Side-chain substitutions in a minibinder against a Bacillota NUDIX domain protein

The starting design is a helical minibinder of 76 residues, modelled with its first helix lying against the strands of a NUDIX domain protein from Bacillota. All structures and changes in binding described here come from computation, not measurement.

Target sequence: MKFNRTLTATVYIVNKDKVLLHNHKKYNTIFPVGGHIEADELPHEAALREAYEESGLKVNLYNDEKQLDLGRVQQLPRPINLLLENIGHEQENIDFIYFATTDTLNLRPGRGESSEFYWLTKEEIISNEDIKPHIREMALRALEYLS

Starting design: VRFADLDVEEVFYNLYLLVRSNPGDEDLEAFVDRALAALEEGRVDSADVDELYAAFSEARERGEDPQEAVEAYLAQ

The two are predicted to dock like this:
């Protein structure tokens, strides 16, 4: 059996007591910013690029790992989680999950976007039944870590 | 997981994941646009989307026009 596996980076961005999600109207689904990790790109670089491209935000990635001097080896920012998403028909997506902070609520979404953005509190995330369980869990954890 | 095993809301989400995970795949984007339109029109259910994706995928594997295969299915 041959699996087609792709790599994505996803970013839950926190400002104070709110996390950023958006609804892509075409798909009628609520999710965080993120996207495909390009062939010449490191996962945390994709996270920063996608956050900026989609929301206009420059973010600071949360990284609780102690910085080590590993000589010739570069230590990269650790994702908070890795999730495997089954897309169907032997396609899977390995999703690198990052939490991040930003100093502003002011968005500059990319051109041609059909997304509606929301800065959501914990209570708003809990009460919104349209948010998928894994997204709710990660969003609530981002608020717990960074609020 | 197959589309037939999903409710319609989850089909929309998985179609999003397909596009997000395969940037620049114009044939796939066209397939997804067509499948979304058919779902919104009430012409197909999740099992039909599963068959559409199979037709699309098989046509691509054989070097045939995948959109033509999708339209042939929908014309039934």
């Amino acid at each position: 059996m041959k699996f087609n596996r792709t790599l994505t980076a996803t970013v839950y961005i926190v400002n104070k007591d709110k996390v950023l999600l958006h609804n892509h109207k075409k798909y009628n689904t609520i999710f965080p910013v993120g996207g495909h990790i390009e062939a010449d790109e490191l996962p945390h670089e994709a996270a920063l690029r996608e956050a900026y491209e989609e929301s206009g935000l420059k973010v600071n990635l949360y990284n609780d790992e102690k910085q080590l001097d590993l000589g010739r080896v570069q230590q990269l920012p650790r994702p908070i989680n890795l999730l495997l998403e089954n897309i169907g028909h032997e396609q899977e997506n390995i999703d690198f999950i990052y939490f991040a902070t930003t100093d502003t609520l002011n968005l500059r979404p990319g051109r041609g976007e059909s997304s509606e953005f929301y800065w959501l509190t914990k209570e708003e995330i809990i009460s919104n039944e349209d948010i998928k369980p894994h997204i709710r869990e990660m969003a609530l954890r981002a608020l717990e870590y960074l609020s | 997981v197959r589309f037939a095993d999903l409710d319609v809301e989850e089909v929309f989400y998985n179609l999003y994941l397909l596009v997000r995970s395969n940037p620049g795949d114009e044939d796939l984007e066209a397939f997804v646009d067509r499948a979304l339109a058919a779902l919104e029109e009430g012409r197909v259910d999740s099992a039909d989307v599963d068959e559409l994706y199979a037709a699309f995928s098989e046509a691509r594997e054989r070097g045939e026009d995948p959109q033509e295969a999708v339209e042939a299915y929908l014309a039934q």

On binder helix 1, Tyr13 and Tyr16 face a patch that includes target Tyr27, Thr29, Phe31 and His134. Binder Asn14, Leu17 and Leu18 gather around target Ile87, while binder Arg20 reaches target Thr10 and Gly35. Helix 2 flanks this core at target Lys26 and Tyr27, and helix 3 and the N-terminus meet target His89.

1. The first candidate, p.Val1Leu, lengthens a terminal residue that rests on target Asn86 and makes backbone hydrogen bonds to it and to His89. Here the substitution keeps predicted binding steady. Leucine adds contact with target Gly88 but loses the bond to Asn86, possibly an even trade. The starting design remains the current lead.

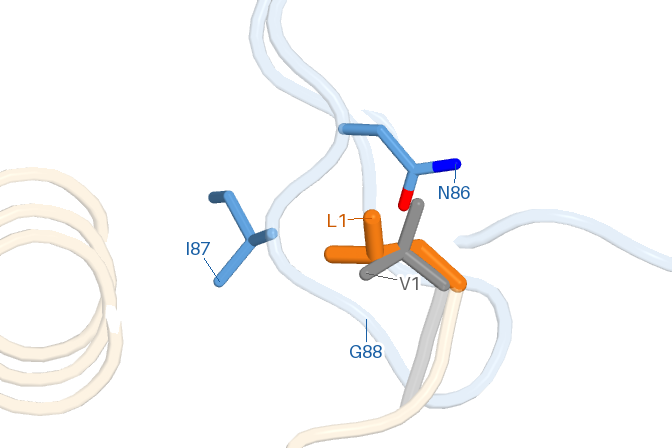
The p.Val1Leu site beside target Asn86, Ile87 and Gly88, with the old side chain gray, the new one orange and target residues blue. Here and below, any dashes link polar atoms that lie close in one sampled model; some don't hold up in repeat predictions, and the text doesn't count them.

2. In p.Phe12Ile + p.Val19Thr + p.Leu36Thr, all the original residues meet target Tyr27, Val19 only faintly, and Leu36 also touches target Lys26. The computed call is no difference. The replacements still reach Tyr27, although Thr36 leaves Lys26, suggesting that this flank tolerates some smaller side chains. The set is not retained.

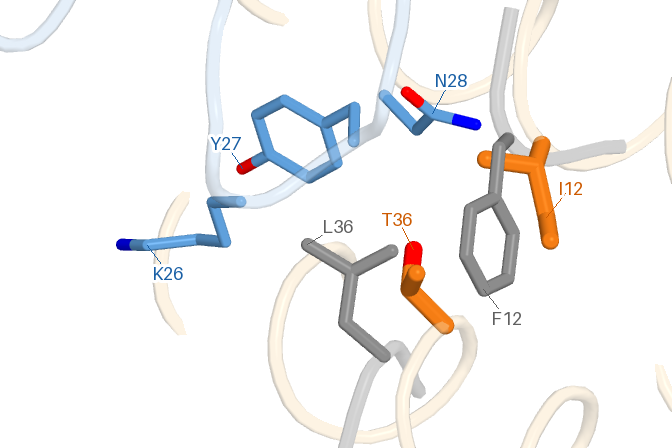
The p.Leu36Thr and p.Phe12Ile sites with target Lys26, Tyr27 and Asn28.

3. The substitution p.Asp50Glu extends a helix 3 carboxylate that hydrogen bonds to target His89. Applied to this binder, it yields a design predicted to be equivalent to the current lead, which stays in place. Glutamate makes the same bond, so the extra methylene seems easily accommodated.

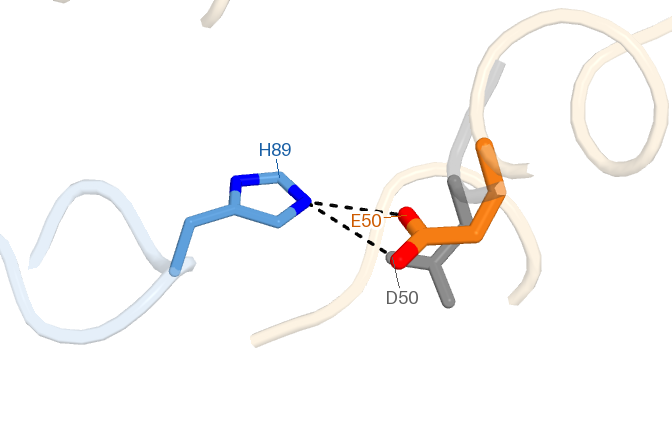
The p.Asp50Glu site with target His89.

4. The pair p.Arg2Lys + p.Leu17Tyr alters a loop residue grazing target His89 and a helix 1 leucine seated on target Glu85 and Ile87. The variant's predicted grip on the target loosens. No reliable bound arrangement emerges. Tyrosine may be too bulky for the leucine's place, but its effect is not isolated.

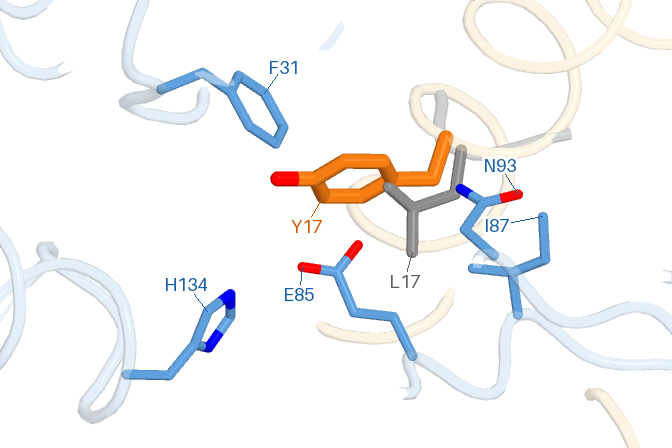
The p.Leu17Tyr site among target Phe31, Glu85, Ile87, Asn93 and His134.

5. Next, p.Phe12Lys + p.Tyr13Phe changes neighbours on helix 1. Phe12 lies on target Tyr27, while Tyr13 contacts target Thr29, Lys132 and His134 and hydrogen bonds to Glu85 and His134. With both in place, the binder is predicted to outbind the current lead. Phe13 gives up those bonds but adds target Phe31 and Ile135, and Lys12 only brushes Tyr27. Binder Glu9 also no longer sits near the like charge of target Asp130. Better nonpolar packing and reduced repulsion could each contribute, and both substitutions are carried forward.

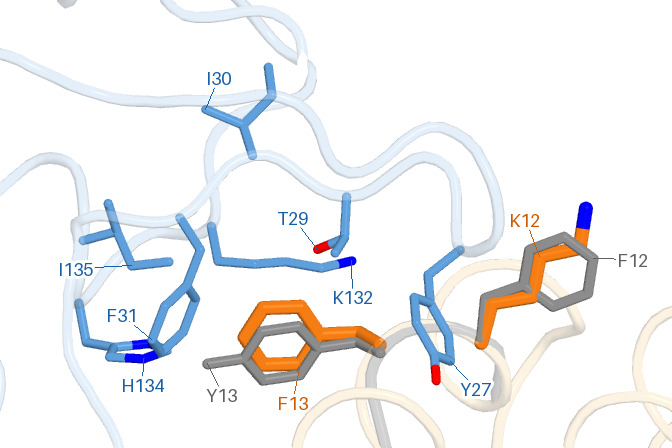
The p.Tyr13Phe and p.Phe12Lys sites with target Tyr27, Thr29, Phe31, Lys132, His134 and Ile135.

6. The substitution p.Arg20Gly removes a helix 1 side chain that hydrogen bonds to target Thr10 and runs along Phe31, Gly34 and Gly35. Here the change lowers predicted binding. The binder cannot be placed with confidence, plausibly because glycine offers neither arginine's reach nor its hydrogen-bonding tip.

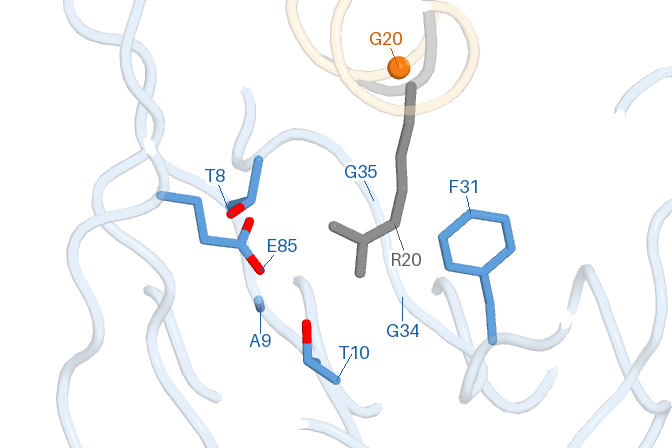
The p.Arg20Gly site with target Thr10, Phe31, Gly34 and Gly35.

7. In p.Leu15Ile, a helix 1 residue in marginal contact with target Tyr27 becomes its isomer. The computed call is worse. Isoleucine engages Tyr27 more fully, but binder Asn14 loses its packing against target Ile87. Branching next to the backbone may disturb how the helix sits.

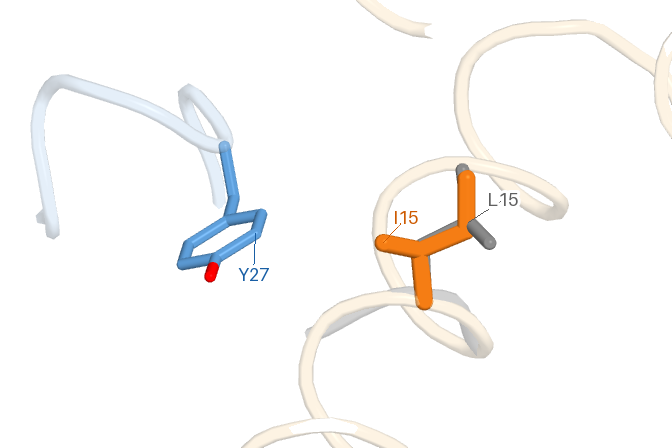
The p.Leu15Ile site beside target Tyr27.

8. The candidate p.Phe13Tyr + p.Asn14Thr + p.Asp33Glu alters the ring beside target Phe31 and Ile135, the amide bonded to the backbone of target Ile87, and a helix 2 salt bridge to target Lys26. Applied to this binder, it yields a looser predicted binder of the target. Its contacts are uncertain. The restored hydroxyl or threonine's low helix propensity could be responsible, though the three changes cannot be separated.

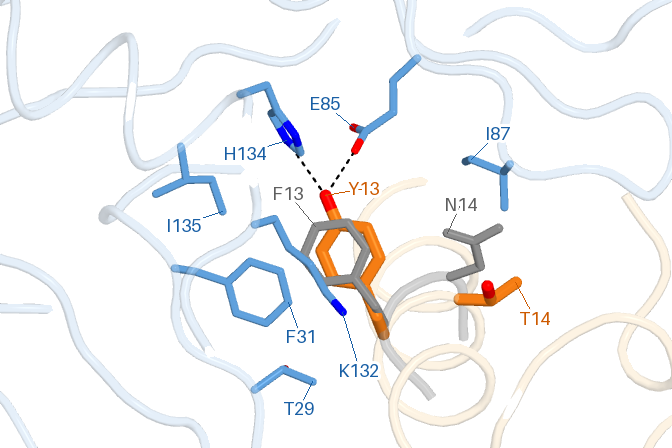
The p.Phe13Tyr and p.Asn14Thr sites with target Thr29, Phe31, Glu85, Ile87 and His134.

9. With p.Tyr16Ser + p.Arg20Tyr, helix 1 exchanges a ring lying against target His24, Tyr27, Thr29 and Phe31, and the arginine bonded to target Thr10. The variant's modelled grip loosens greatly. No dependable placement is found. Serine probably leaves the aromatic patch uncovered, while a rigid tyrosine may fit poorly along the arginine's path.

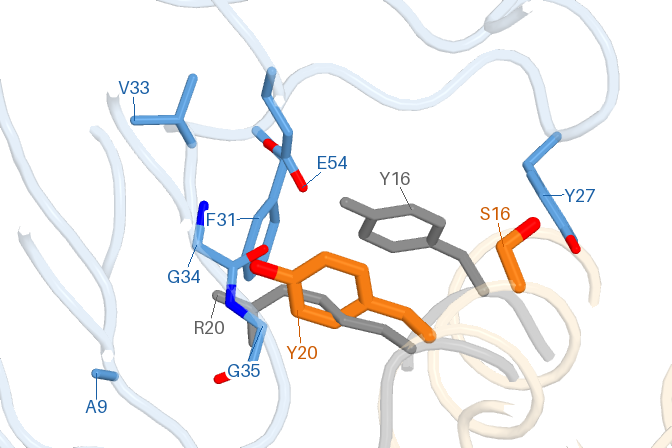
The p.Arg20Tyr and p.Tyr16Ser variant laid onto the earlier design's pose, with target Ala9, Tyr27, Phe31, Gly34 and Gly35.

10. The pair p.Phe13Val + p.Val19Tyr shrinks the residue touching target Thr29, Phe31, Lys132, His134 and Ile135, and enlarges one that skims target Tyr27. With these in place, the binder is expected to underperform the current lead. Val13 keeps only Thr29 and Phe31, while Tyr19 settles on Tyr27. The added peripheral contact apparently fails to repay the packing lost at the core.

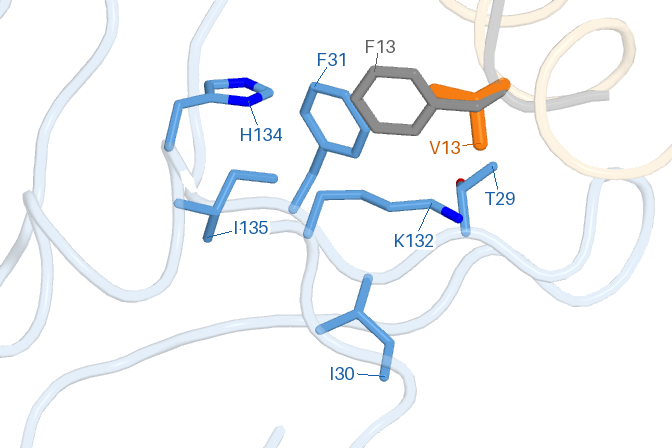
The p.Phe13Val site with target Thr29, Phe31, Lys132, His134 and Ile135.

11. The candidate p.Lys12His + p.Asn14His + p.Glu71Asp changes a light contact with target Tyr27, the residue bonded to and resting on target Ile87, and a helix 4 position with no consistent partner. Here the combination lowers computed binding. The bound geometry is unresolved. Position 14 is the most engaged of the three, so a poorly fitting ring there is one possible cause.

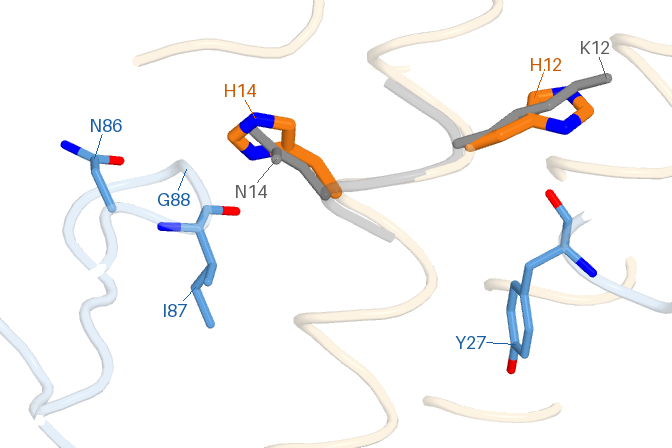
The p.Asn14His and p.Lys12His sites with target Tyr27, Asn86, Ile87 and Gly88.

12. On its own, p.Asn14Lys replaces that same partner of target Ile87. The predicted call is no difference, and the lead is unchanged. Lysine still lies against Ile87 but bonds to the backbone of target Asn86 instead. A flexible donor can apparently find another acceptor along this strand.

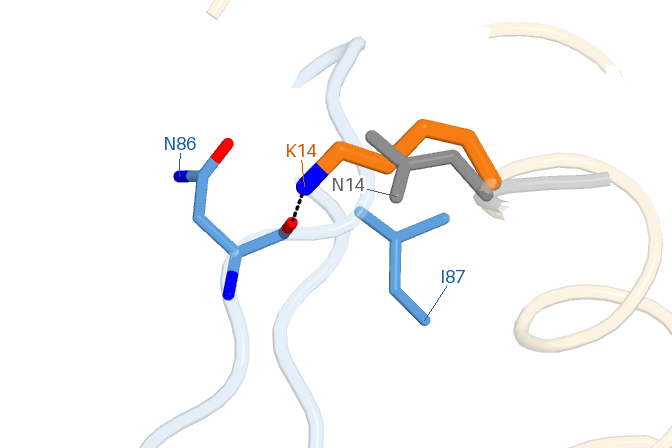
The p.Asn14Lys site with target Asn86 and Ile87.

13. The substitution p.Arg20Asp shortens the side chain that reaches target Thr10, Phe31, Gly34 and Gly35, and reverses its charge. Applied to this binder, it yields a far looser predicted binder of the target. No trustworthy complex results. Aspartate probably cannot span the distance, and acidic target residues nearby, such as Asp95, may repel it.

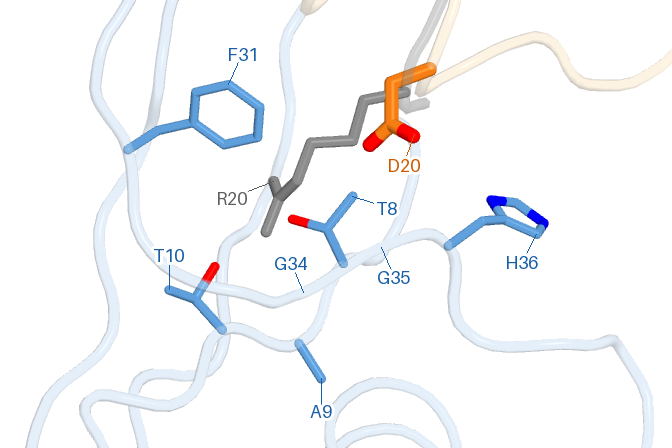
The p.Arg20Asp site with target Ala9, Thr10, Phe31, Gly34 and Gly35.

14. At the end of helix 1, p.Ser21Gly removes a side chain that touches target Thr6 and hydrogen bonds to Asn93. The variant's predicted grip tightens markedly. Gly21 only grazes target Thr6, Thr8, His36 and Asn93, but the backbone of binder Leu17 now bonds to Asn93. Binder Phe3 and Lys12 also gain packing on target Ile87 and Tyr27, respectively. Removing the side chain likely lets the helix seat more closely, and this candidate becomes the current lead.

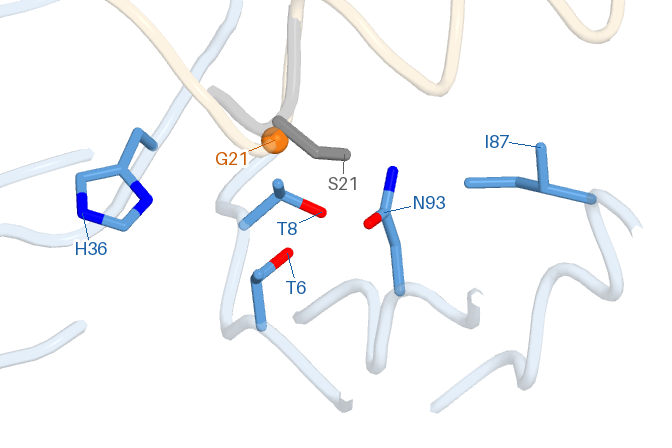
The p.Ser21Gly site with target Thr6, Thr8, His36, Ile87 and Asn93.

15. The pair p.Val1Met + p.Gly21Ser lengthens the residue on target Asn86 and returns serine to the position facing target Thr6 and Asn93. With both in place, the binder is predicted to fall far short of the current lead. Met1 gains target Ile87 and a backbone bond to His89, and Ser21 rests on Thr6, but binder Phe3 and Asn14 lose their packing on Ile87. Given the preceding candidate, serine alone could explain the decline.

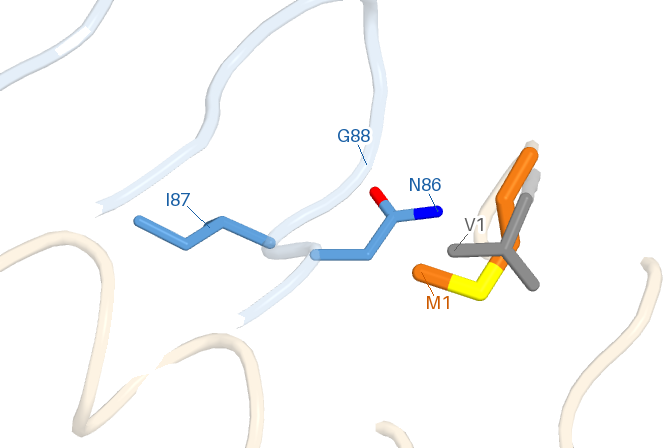
The p.Val1Met site with target Asn86, Ile87 and Gly88.

16. In p.Leu15Val + p.Asp50Asn, the original leucine scarcely meets target Tyr27, and the aspartate hydrogen bonds to target His89. Here the pair sharply lowers predicted binding. Val15 packs against Tyr27 and Asn50 keeps the bond, yet binder Val1, Phe3 and Val32 lose contacts. Branching near the backbone at position 15 may again be unfavorable, although the lost charge could also matter.

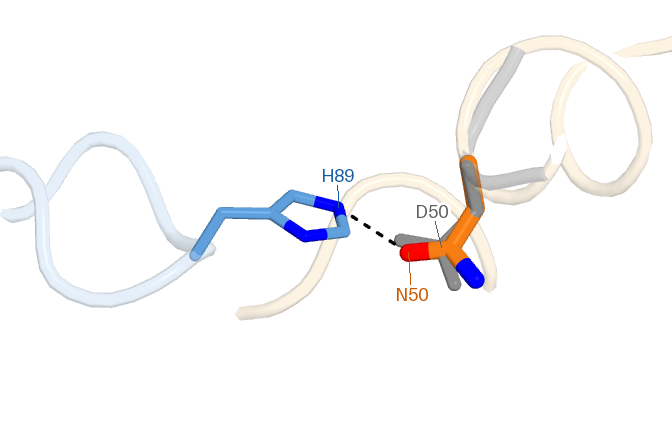
The p.Asp50Asn site beside target His89.

17. The next candidate is p.Arg20Met + p.Asn22Met + p.Leu36Gln. In the current lead, Arg20 supplements its earlier contacts with a bond to the backbone of target Ala9 and a salt bridge to target Asp95. Binder Asn22, in a loop, brushes target Asn4 and Thr6, and binder Leu36 covers target Lys26 and Tyr27. The computed call is far worse. No convincing bound position is found. Methionine's inability to replace arginine's polar bonds is a likely contributor, consistent with the other substitutions at position 20.

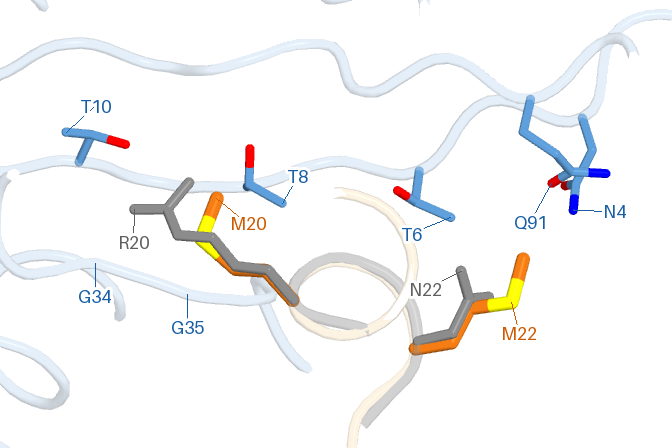
The p.Arg20Met and p.Asn22Met sites with target Asn4, Thr6, Thr10, Gly34 and Gly35.

18. The candidate p.Tyr16Phe + p.Tyr53Phe + p.Ala54Asp alters a helix 1 tyrosine now hydrogen bonded to target His24, along with two helix 3 residues that respectively rest on and skim target His89. Applied to this binder, it yields a tighter predicted binder of the target, and all three substitutions are kept. Phe16 loses the bond, but both rings retain their packing, and Asp54 hydrogen bonds to His89. The new bond and the removal of hydroxyls that are costly to bury are both plausible explanations.

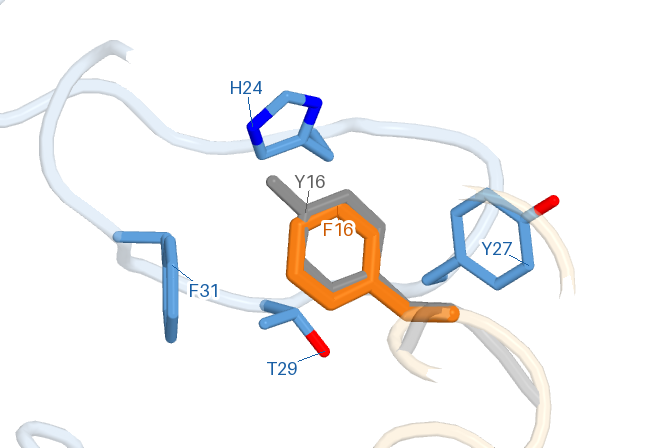
The p.Tyr16Phe site with target His24, Tyr27, Thr29 and Phe31.

The best design overall is candidate 18, which carries p.Phe12Lys + p.Tyr13Phe + p.Tyr16Phe + p.Ser21Gly + p.Tyr53Phe + p.Ala54Asp. It is predicted to bind far better than the starting design, and its interface is modelled with confidence.

Final design: VRFADLDVEEVKFNLFLLVRGNPGDEDLEAFVDRALAALEEGRVDSADVDELFDAFSEARERGEDPQEAVEAYLAQ

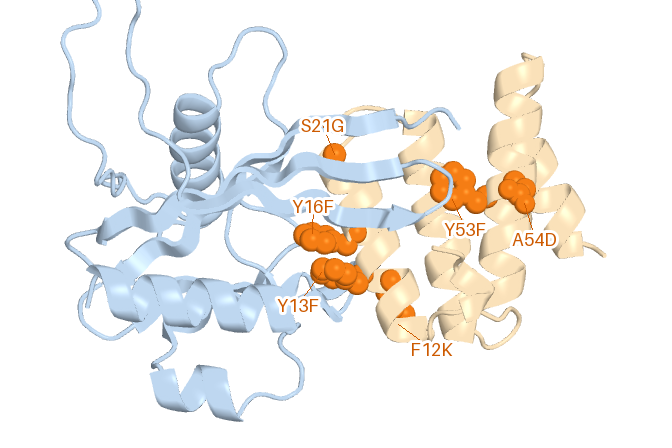
The whole final complex, with the target pale blue, the binder pale orange and side chains that differ from the start as orange spheres.

Against this target, the predictions favor an interface carried by binder helix 1. The clearest preferences, each supported by single substitutions, are arginine at position 20, reaching target Ala9, Thr10 and Asp95, and glycine at 21, where even serine seems to obstruct seating. Phenylalanines at 13 and 16 suit the patch around target Thr29 and Phe31, although each arrives alongside other changes. Around target Ile87, the favored design keeps leucines at 17 and 18 and a hydrogen-bond donor at 14, where asparagine and lysine serve about equally. On the flanks, it offers carboxylates from positions 50 and 54 to target His89, and from 33 to target Lys26.

The predictions disfavor replacing binder Arg20 or placing a β-branched residue at 15. Less certainly, because the evidence comes from combined substitutions, they also disfavor small side chains at 13 or 16 and rings at 14 or 17. Added contact at the periphery does not appear to compensate for disturbing the fit of this central helix.